Designing a minibinder for an Lrp/AsnC family regulator

The target is an Lrp/AsnC family transcriptional regulator from Mesorhizobium, possibly just one domain of it.

Target sequence: MKKFHAEDVIVDMSALDPKTFCKSITVVVTVELDCERLELVNHFKRAMHAAREVKQCYMVTGEVDFVLIVTVEDVEAFYVFVKKKLYSDSNVRKFNSMINIDLVKFEPRTTV

The binding site combines an exposed beta strand with a neighboring helix, and the binder is a miniprotein of 66 residues.

Starting design: PPNPEDDEDDPNGSVTVTTTYDIDEKGNLSAVVEASATSRASRFQRLAARLARAMRRLARRLAALR

Backbone model:
Amino acid sequence: MKKFHAEDVIVDMSALDPKTFCKSITVVVTVELDCERLELVNHFKRAMHAAREVKQCYMVTGEVDFVLIVTVEDVEAFYVFVKKKLYSDSNVRKFNSMINIDLVKFEPRTTV
Amino acid sequence: PPNPEDDEDDPNGSVTVTTTYDIDEKGNLSAVVEASATSRASRFQRLAARLARAMRRLARRLAALR
């Protein structure tokens, strides 16, 4: 695998390693559909069911139609998910993403 | 008296970044990014700002897909 080279940056690889853990982010997404026709709603449900990033999907009542719990490796993966699964669906009128990160105490250990 | 350095050790601090995306009738996307941290410790404030910048970049990339 080639490293990122926009600038000789090795910091992401100094995330050290295999014994670390999965650094993933969990995003709460709410979705409003434009039309509530059953066919279009079922299309969205099938797409969410098929998306590996979507760990939980709830159809709800109120101002939003769905609540999703999405887990991805990083912000770039979240961008790809949004592009391919939400923005691509013409029945999606509005969506909201919320990322919550609890900061466990990490001190960067980089140099001597 | 409170010591500003003590804020750097908030073990329960968290960061939240919320992005709201609206797609208009023509398919144009607009987005608003809001960021907050539950701790005043400067590292949580900096993380919130960095994540907000990343999410604003993401929103601009989506808007450019037209």

The binder's first strand pairs with the target strand from Arg93 to Leu103, while its helix lies against the target helix from Val75 to Tyr87. Each variant is built on the incumbent, the best design so far, and compared with it. All structures and outcomes here are a model's predictions, plausible but untested.

What happens with aspartate 22 to glycine in the first strand, and leucine 58 to phenylalanine and leucine 65 to alanine in the helix? Predicted binding is greatly reduced, with no reliable placement of the binder. In the incumbent, Asp22 forms a salt bridge with target Lys94, Leu58 rests on target Phe78 and Tyr79, and Leu65 on target Lys83 and Tyr87. Lost charge, crowding or lost coverage could each contribute.

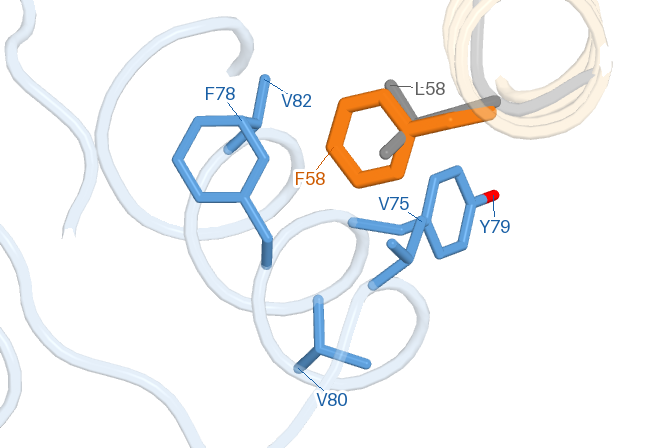
Leucine 58 to phenylalanine, overlaid on the earlier pose near target Phe78 and Tyr79, with the old side chain gray, the new one orange and target residues blue. Only one of the repeated predictions is pictured each time, with dashes for its possible hydrogen bonds; the text follows the consensus of the predictions, so the two can differ.

How about serine 14 to alanine and valine 15 to threonine in the first strand, with arginine 61 to valine in the helix? The calculation strongly disfavors them. The binding mode becomes uncertain. Ser14 ordinarily touches target Asp102, and Val15 pairs its backbone with target Ile101. Arg61 forms a salt bridge with target Glu76 and leans on Tyr79, and valine has neither its charge nor its reach.

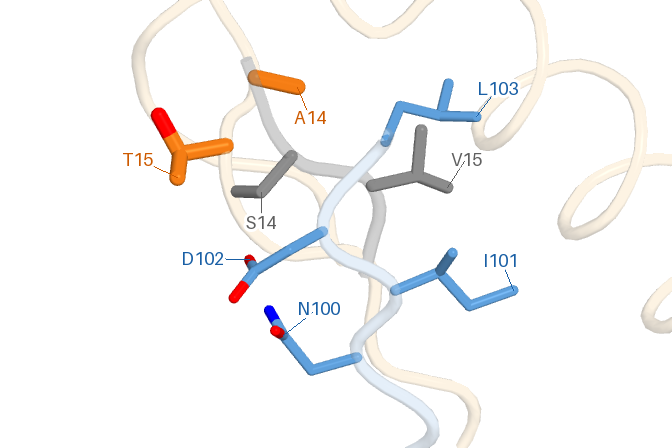
Serine 14 to alanine and valine 15 to threonine, overlaid on the earlier pose beside target Ile101 and Asp102.

What of threonine 20 to serine, leucine 51 to aspartate and leucine 62 to tryptophan? These are predicted to be very harmful, leaving no dependable pose. The incumbent's Thr20 hydrogen-bonds to target Asn96. On its helix, Leu51 meets target Ile99, and Leu62 nestles among target Tyr79, Val82, Lys83 and Tyr87. A charge against isoleucine is probably costly, and tryptophan may not fit.

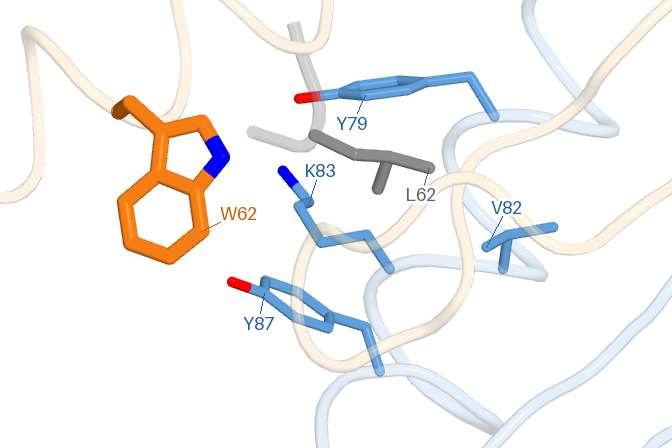
Leucine 62 to tryptophan, overlaid on the earlier pose among target Tyr79, Val82, Lys83 and Tyr87.

Does threonine 18 to valine in the first strand matter, paired with arginine 40 to lysine in a loop? Predicted binding is essentially unchanged, so the incumbent stays. Val18 makes a hydrophobic contact with target Met98, which threonine only grazes, but binder Thr19 loses a backbone hydrogen bond to target Asn96. Position 40 has no lasting contact either way.

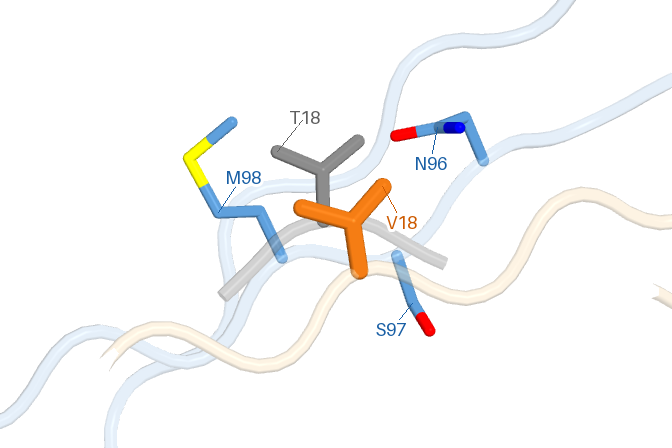
Threonine 18 to valine beside target Asn96, Ser97 and Met98.

What if the helix takes methionine 55 to histidine, arginine 61 to asparagine and leucine 62 to glutamate? The trio is predicted to impair binding severely. No convincing complex emerges. Met55 normally fills a hydrophobic patch of target Val75, Phe78 and Ile99. Polar groups probably suit neither this patch nor Leu62's, and asparagine cannot keep the salt bridge to target Glu76.

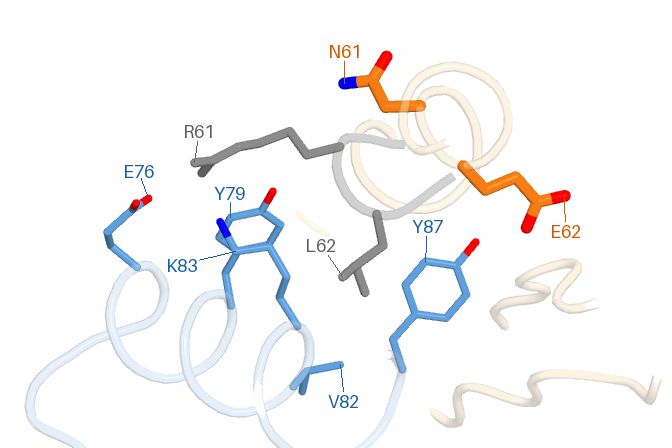
Leucine 62 to glutamate and arginine 61 to asparagine, overlaid on the earlier pose near target Glu76, Tyr79 and Lys83.

How does the first strand respond to serine 14 to histidine, tyrosine 21 to valine and aspartate 22 to tyrosine? Predicted binding is reduced, and the pose is doubtful. Tyr21 both pairs its backbone with target Phe95 and lies against it, a surface that valine would cover less well. The salt bridge to target Lys94 is also forfeited, and Ser14 beside target Asp102 gives way to a bulkier residue.

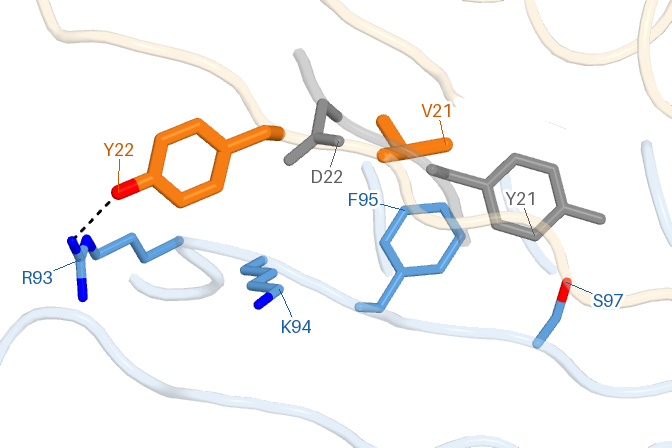
Tyrosine 21 to valine and aspartate 22 to tyrosine beside target Lys94 and Phe95.

What comes of aspartate 9 to tryptophan in the opening loop, threonine 16 to histidine and leucine 51 to tyrosine? The calculation disfavors this variant. Trp9 merely brushes target Leu103, and His16 loses threonine's contact with target Met98 and hydrogen bond to Asn100. Tyr51 trades target Ile99 for Val75 and Ile101. The binder shifts, gaining some contacts but breaking the backbone bond from its Gly13 to target Leu103, which suggests that the strand pairing suffers.

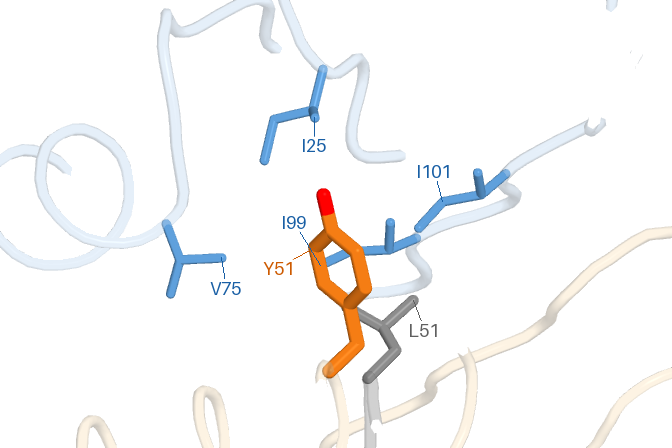
Leucine 51 to tyrosine among target Val75, Ile99 and Ile101.

How do the strands fare with serine 14 to threonine, isoleucine 23 to methionine and leucine 29 to alanine? The set is predicted to be harmful, and the model cannot place it with assurance. The incumbent's Ile23 and Leu29 both rest against target Tyr87. Flexible methionine and small alanine may support that ring poorly, though the change beside target Asp102 could also matter.

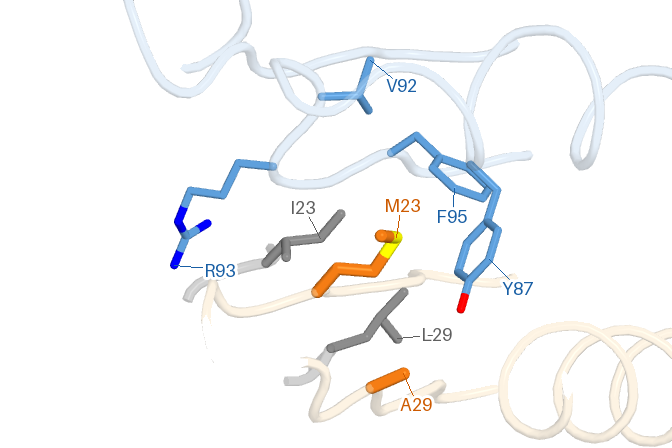
Isoleucine 23 to methionine and leucine 29 to alanine near target Tyr87 and Phe95.

And tyrosine 21 to glutamine, with leucine 47 to isoleucine in the helix? Predicted binding falls, and the arrangement is uncertain. Leu47 only skims target Ile101, so losing the aromatic ring against target Phe95 is the likelier cause.

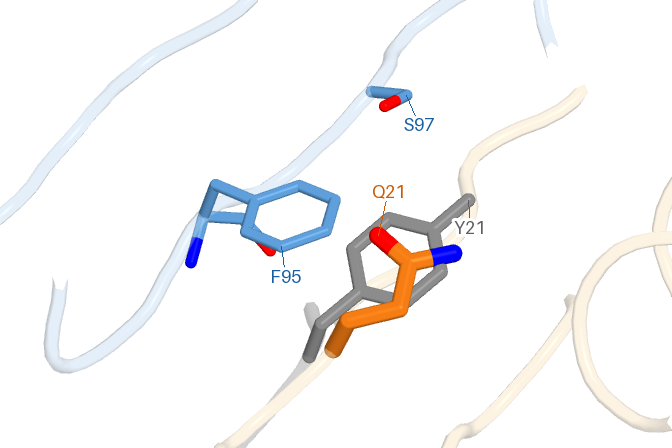
Tyrosine 21 to glutamine beside target Phe95 and Ser97.

What do proline 1 to asparagine, aspartate 7 to glutamate and proline 11 to leucine do in the opening loop? Predicted binding is greatly improved, and this variant becomes the incumbent. Positions 1 and 7 hold no persistent contact, while Leu11 lightly touches target Leu103, as proline does, and now Phe106. The pose shifts, and binder Asn12 gains a hydrogen bond to the backbone of target Lys105. Removing a rigid proline may let the loop settle, but no substitution is tested alone.

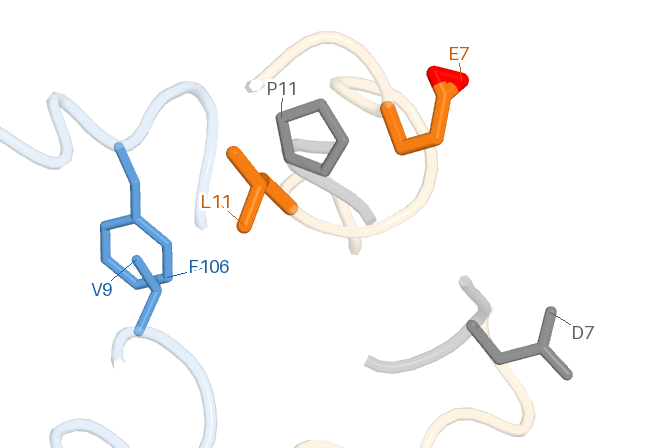
Proline 11 to leucine and aspartate 7 to glutamate near target Val9 and Phe106, with the old binder overlaid on the new pose.

What about lysine 26 to glutamine and serine 39 to lysine in loops, with glutamate 34 to arginine in the second strand? They are predicted to impair binding. None of these positions engages the target, before or after. Binder Gly27 loses its backbone hydrogen bond to target Tyr87, but the contacts do not reveal why.

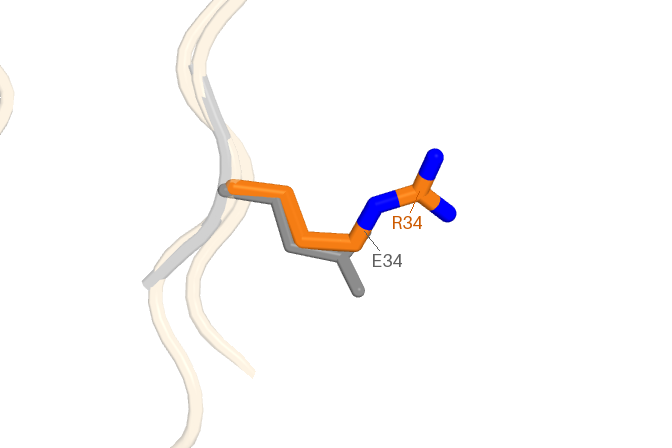
Glutamate 34 to arginine, with no target residue close enough to draw.

How does the helix take phenylalanine 44 to valine and leucine 58 to alanine? The calculation favors the pair, which is carried forward. Val44 keeps the contact with target Leu103. Ala58 gives up target Phe78 but retains Tyr79, and binder Met55 regains contact with target Val75. Smaller side chains may seat the helix better, consistent with the earlier setback involving phenylalanine at 58.

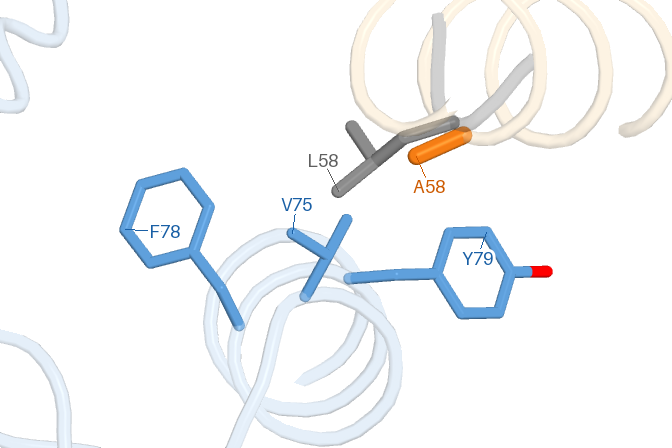
Leucine 58 to alanine facing target Val75, Phe78 and Tyr79.

What follows from threonine 18 to valine, now with alanine 48 to lysine in the helix and arginine 66 to asparagine at the tail? The combination is predicted to be helpful and becomes the incumbent. Val18 again meets target Met98, Lys48 has no regular partner, and Asn66 hydrogen-bonds to target Tyr87, which arginine hardly reaches. Binder Asp22 and Leu47 also settle against target Lys94 and Ile101, respectively. Since Val18 brings no gain in its earlier pairing, the new hydrogen bond is a plausible contributor.

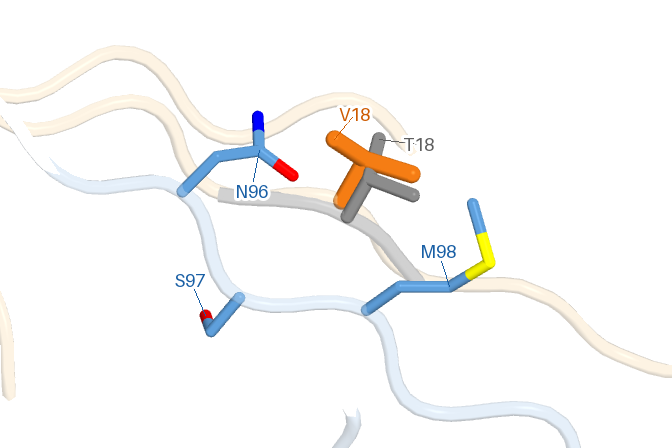
Threonine 18 to valine next to target Asn96, Ser97 and Met98.

What is the effect of tyrosine 21 to aspartate, aspartate 22 to glutamate and, in the helix, arginine 43 to lysine? Predicted binding drops sharply, with no trustworthy pose. The incumbent's Tyr21 now hydrogen-bonds to target Ser97 as well as covering Phe95, and aspartate would put a charge against that ring. The other substitutions, beside target Lys94 and Leu103, are chemically milder.

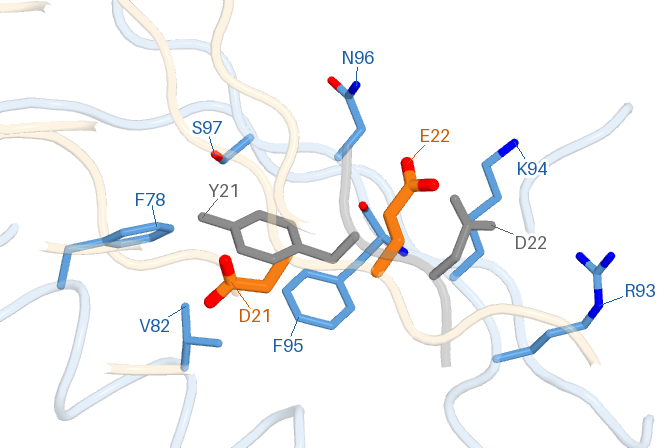
Tyrosine 21 to aspartate and aspartate 22 to glutamate, overlaid on the earlier pose near target Lys94, Phe95 and Ser97.

Where do tyrosine 21 to serine, leucine 51 to phenylalanine and arginine 61 to histidine lead? The calculation heavily disfavors them and finds no settled complex. Serine would expose target Phe95, phenylalanine may crowd target Ile99, and histidine is a poor partner for target Glu76. The blame cannot be divided.

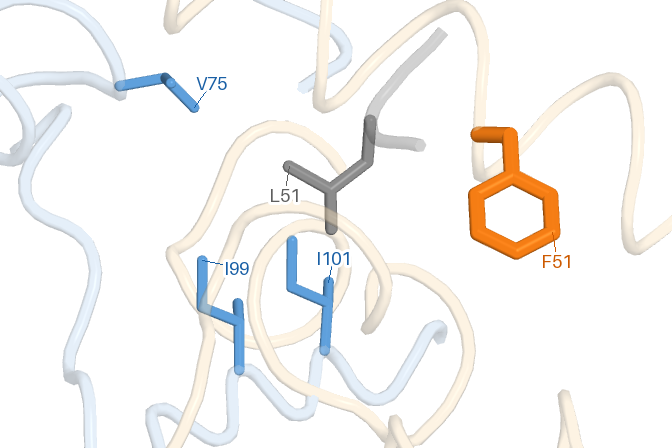
Leucine 51 to phenylalanine, overlaid on the earlier pose among target Val75, Ile99 and Ile101.

Do asparagine 1 to glutamine and glutamate 5 to serine in the opening loop make a difference? They are predicted to be harmless but no better, and are not kept. Neither position maintains contact with the target.

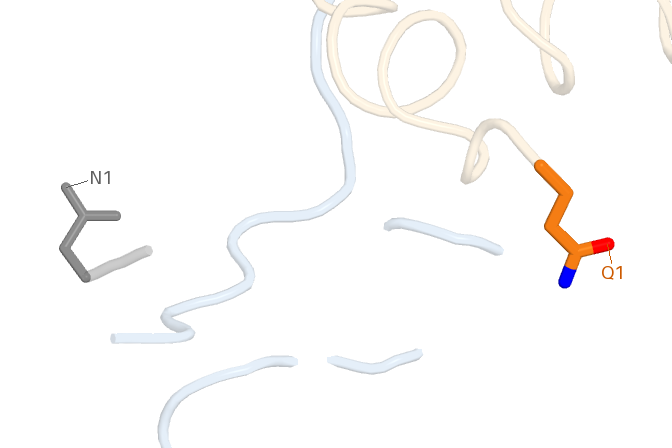
Asparagine 1 to glutamine, with the old binder overlaid on the new pose and no target residue near enough to draw.

What about leucine 29 to arginine, arginine 61 to methionine and leucine 62 to tyrosine? Predicted binding is much reduced, and the binder's position is unclear. Arginine brings a charge to where Leu29 meets target Tyr87 and Phe95, methionine removes the charge facing target Glu76, and tyrosine may overfill the space by target Tyr79, Val82 and Lys83.

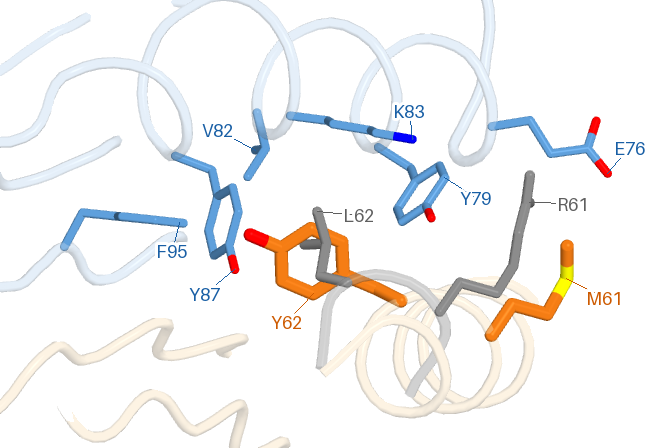
Leucine 62 to tyrosine and arginine 61 to methionine near target Glu76, Tyr79, Val82 and Lys83.

How do leucine 11 to arginine and leucine 47 to tryptophan compare? They are predicted to impair binding badly. Arg11 makes only glancing contact with target Leu103 and Val104, while Trp47 keeps target Leu103 but loses Ile101. The large ring may fit poorly, or the loop may prefer a nonpolar residue.

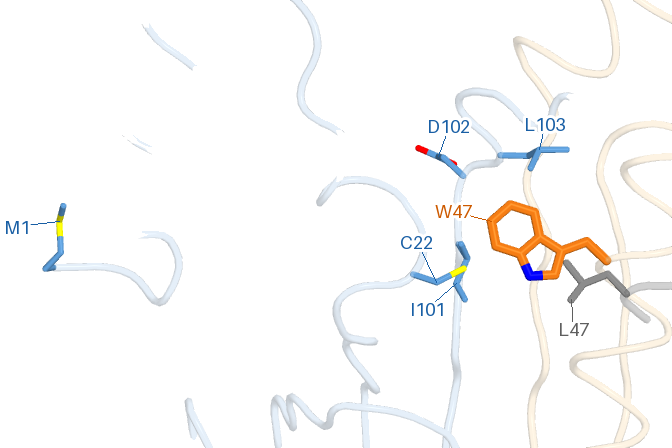
Leucine 47 to tryptophan near target Ile101, Asp102 and Leu103.

The best design is therefore the one that adds Val18, Lys48 and Asn66 to the earlier Asn1, Glu7, Leu11, Val44 and Ala58. Its predicted binding is far better than the starting design's, and its interface is modelled with confidence.

Final design: NPNPEDEEDDLNGSVTVVTTYDIDEKGNLSAVVEASATSRASRVQRLKARLARAMRRAARRLAALN

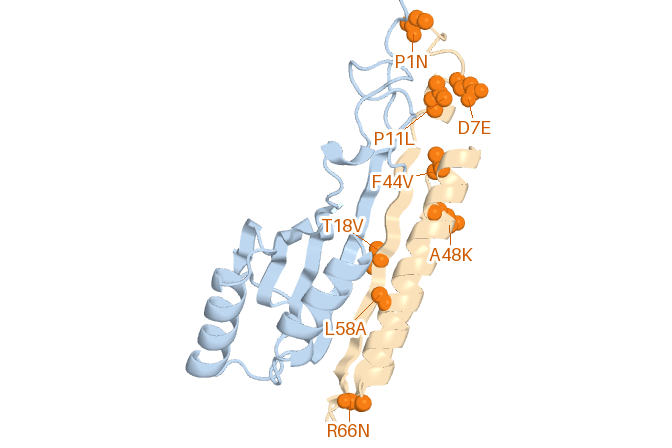
The final complex, with the target pale blue, the binder pale orange and side chains that differ from the start as orange spheres.

The predictions favor a binder strand, residues 13 to 23, paired along target Arg93 to Leu103. It carries Tyr21 against target Phe95, Thr16 and Thr20 as hydrogen-bond partners for target Asn100 and Asn96, and Asp22 by target Lys94. Hydrophobic Ile23 and Leu29 support target Tyr87, with Asn66 adding a hydrogen bond.

On the helix, the calculation favors medium-sized nonpolar residues at 47, 51, 55 and 62, smaller ones at 44 and 58, and Arg61 opposite target Glu76. It disfavors variants that put charges or large rings into those nonpolar positions, or that replace Tyr21 or Arg61, and it suggests that the loop leading into the strand deserves attention. Because the substitutions come in groups, these preferences are inferences rather than rules for single residues.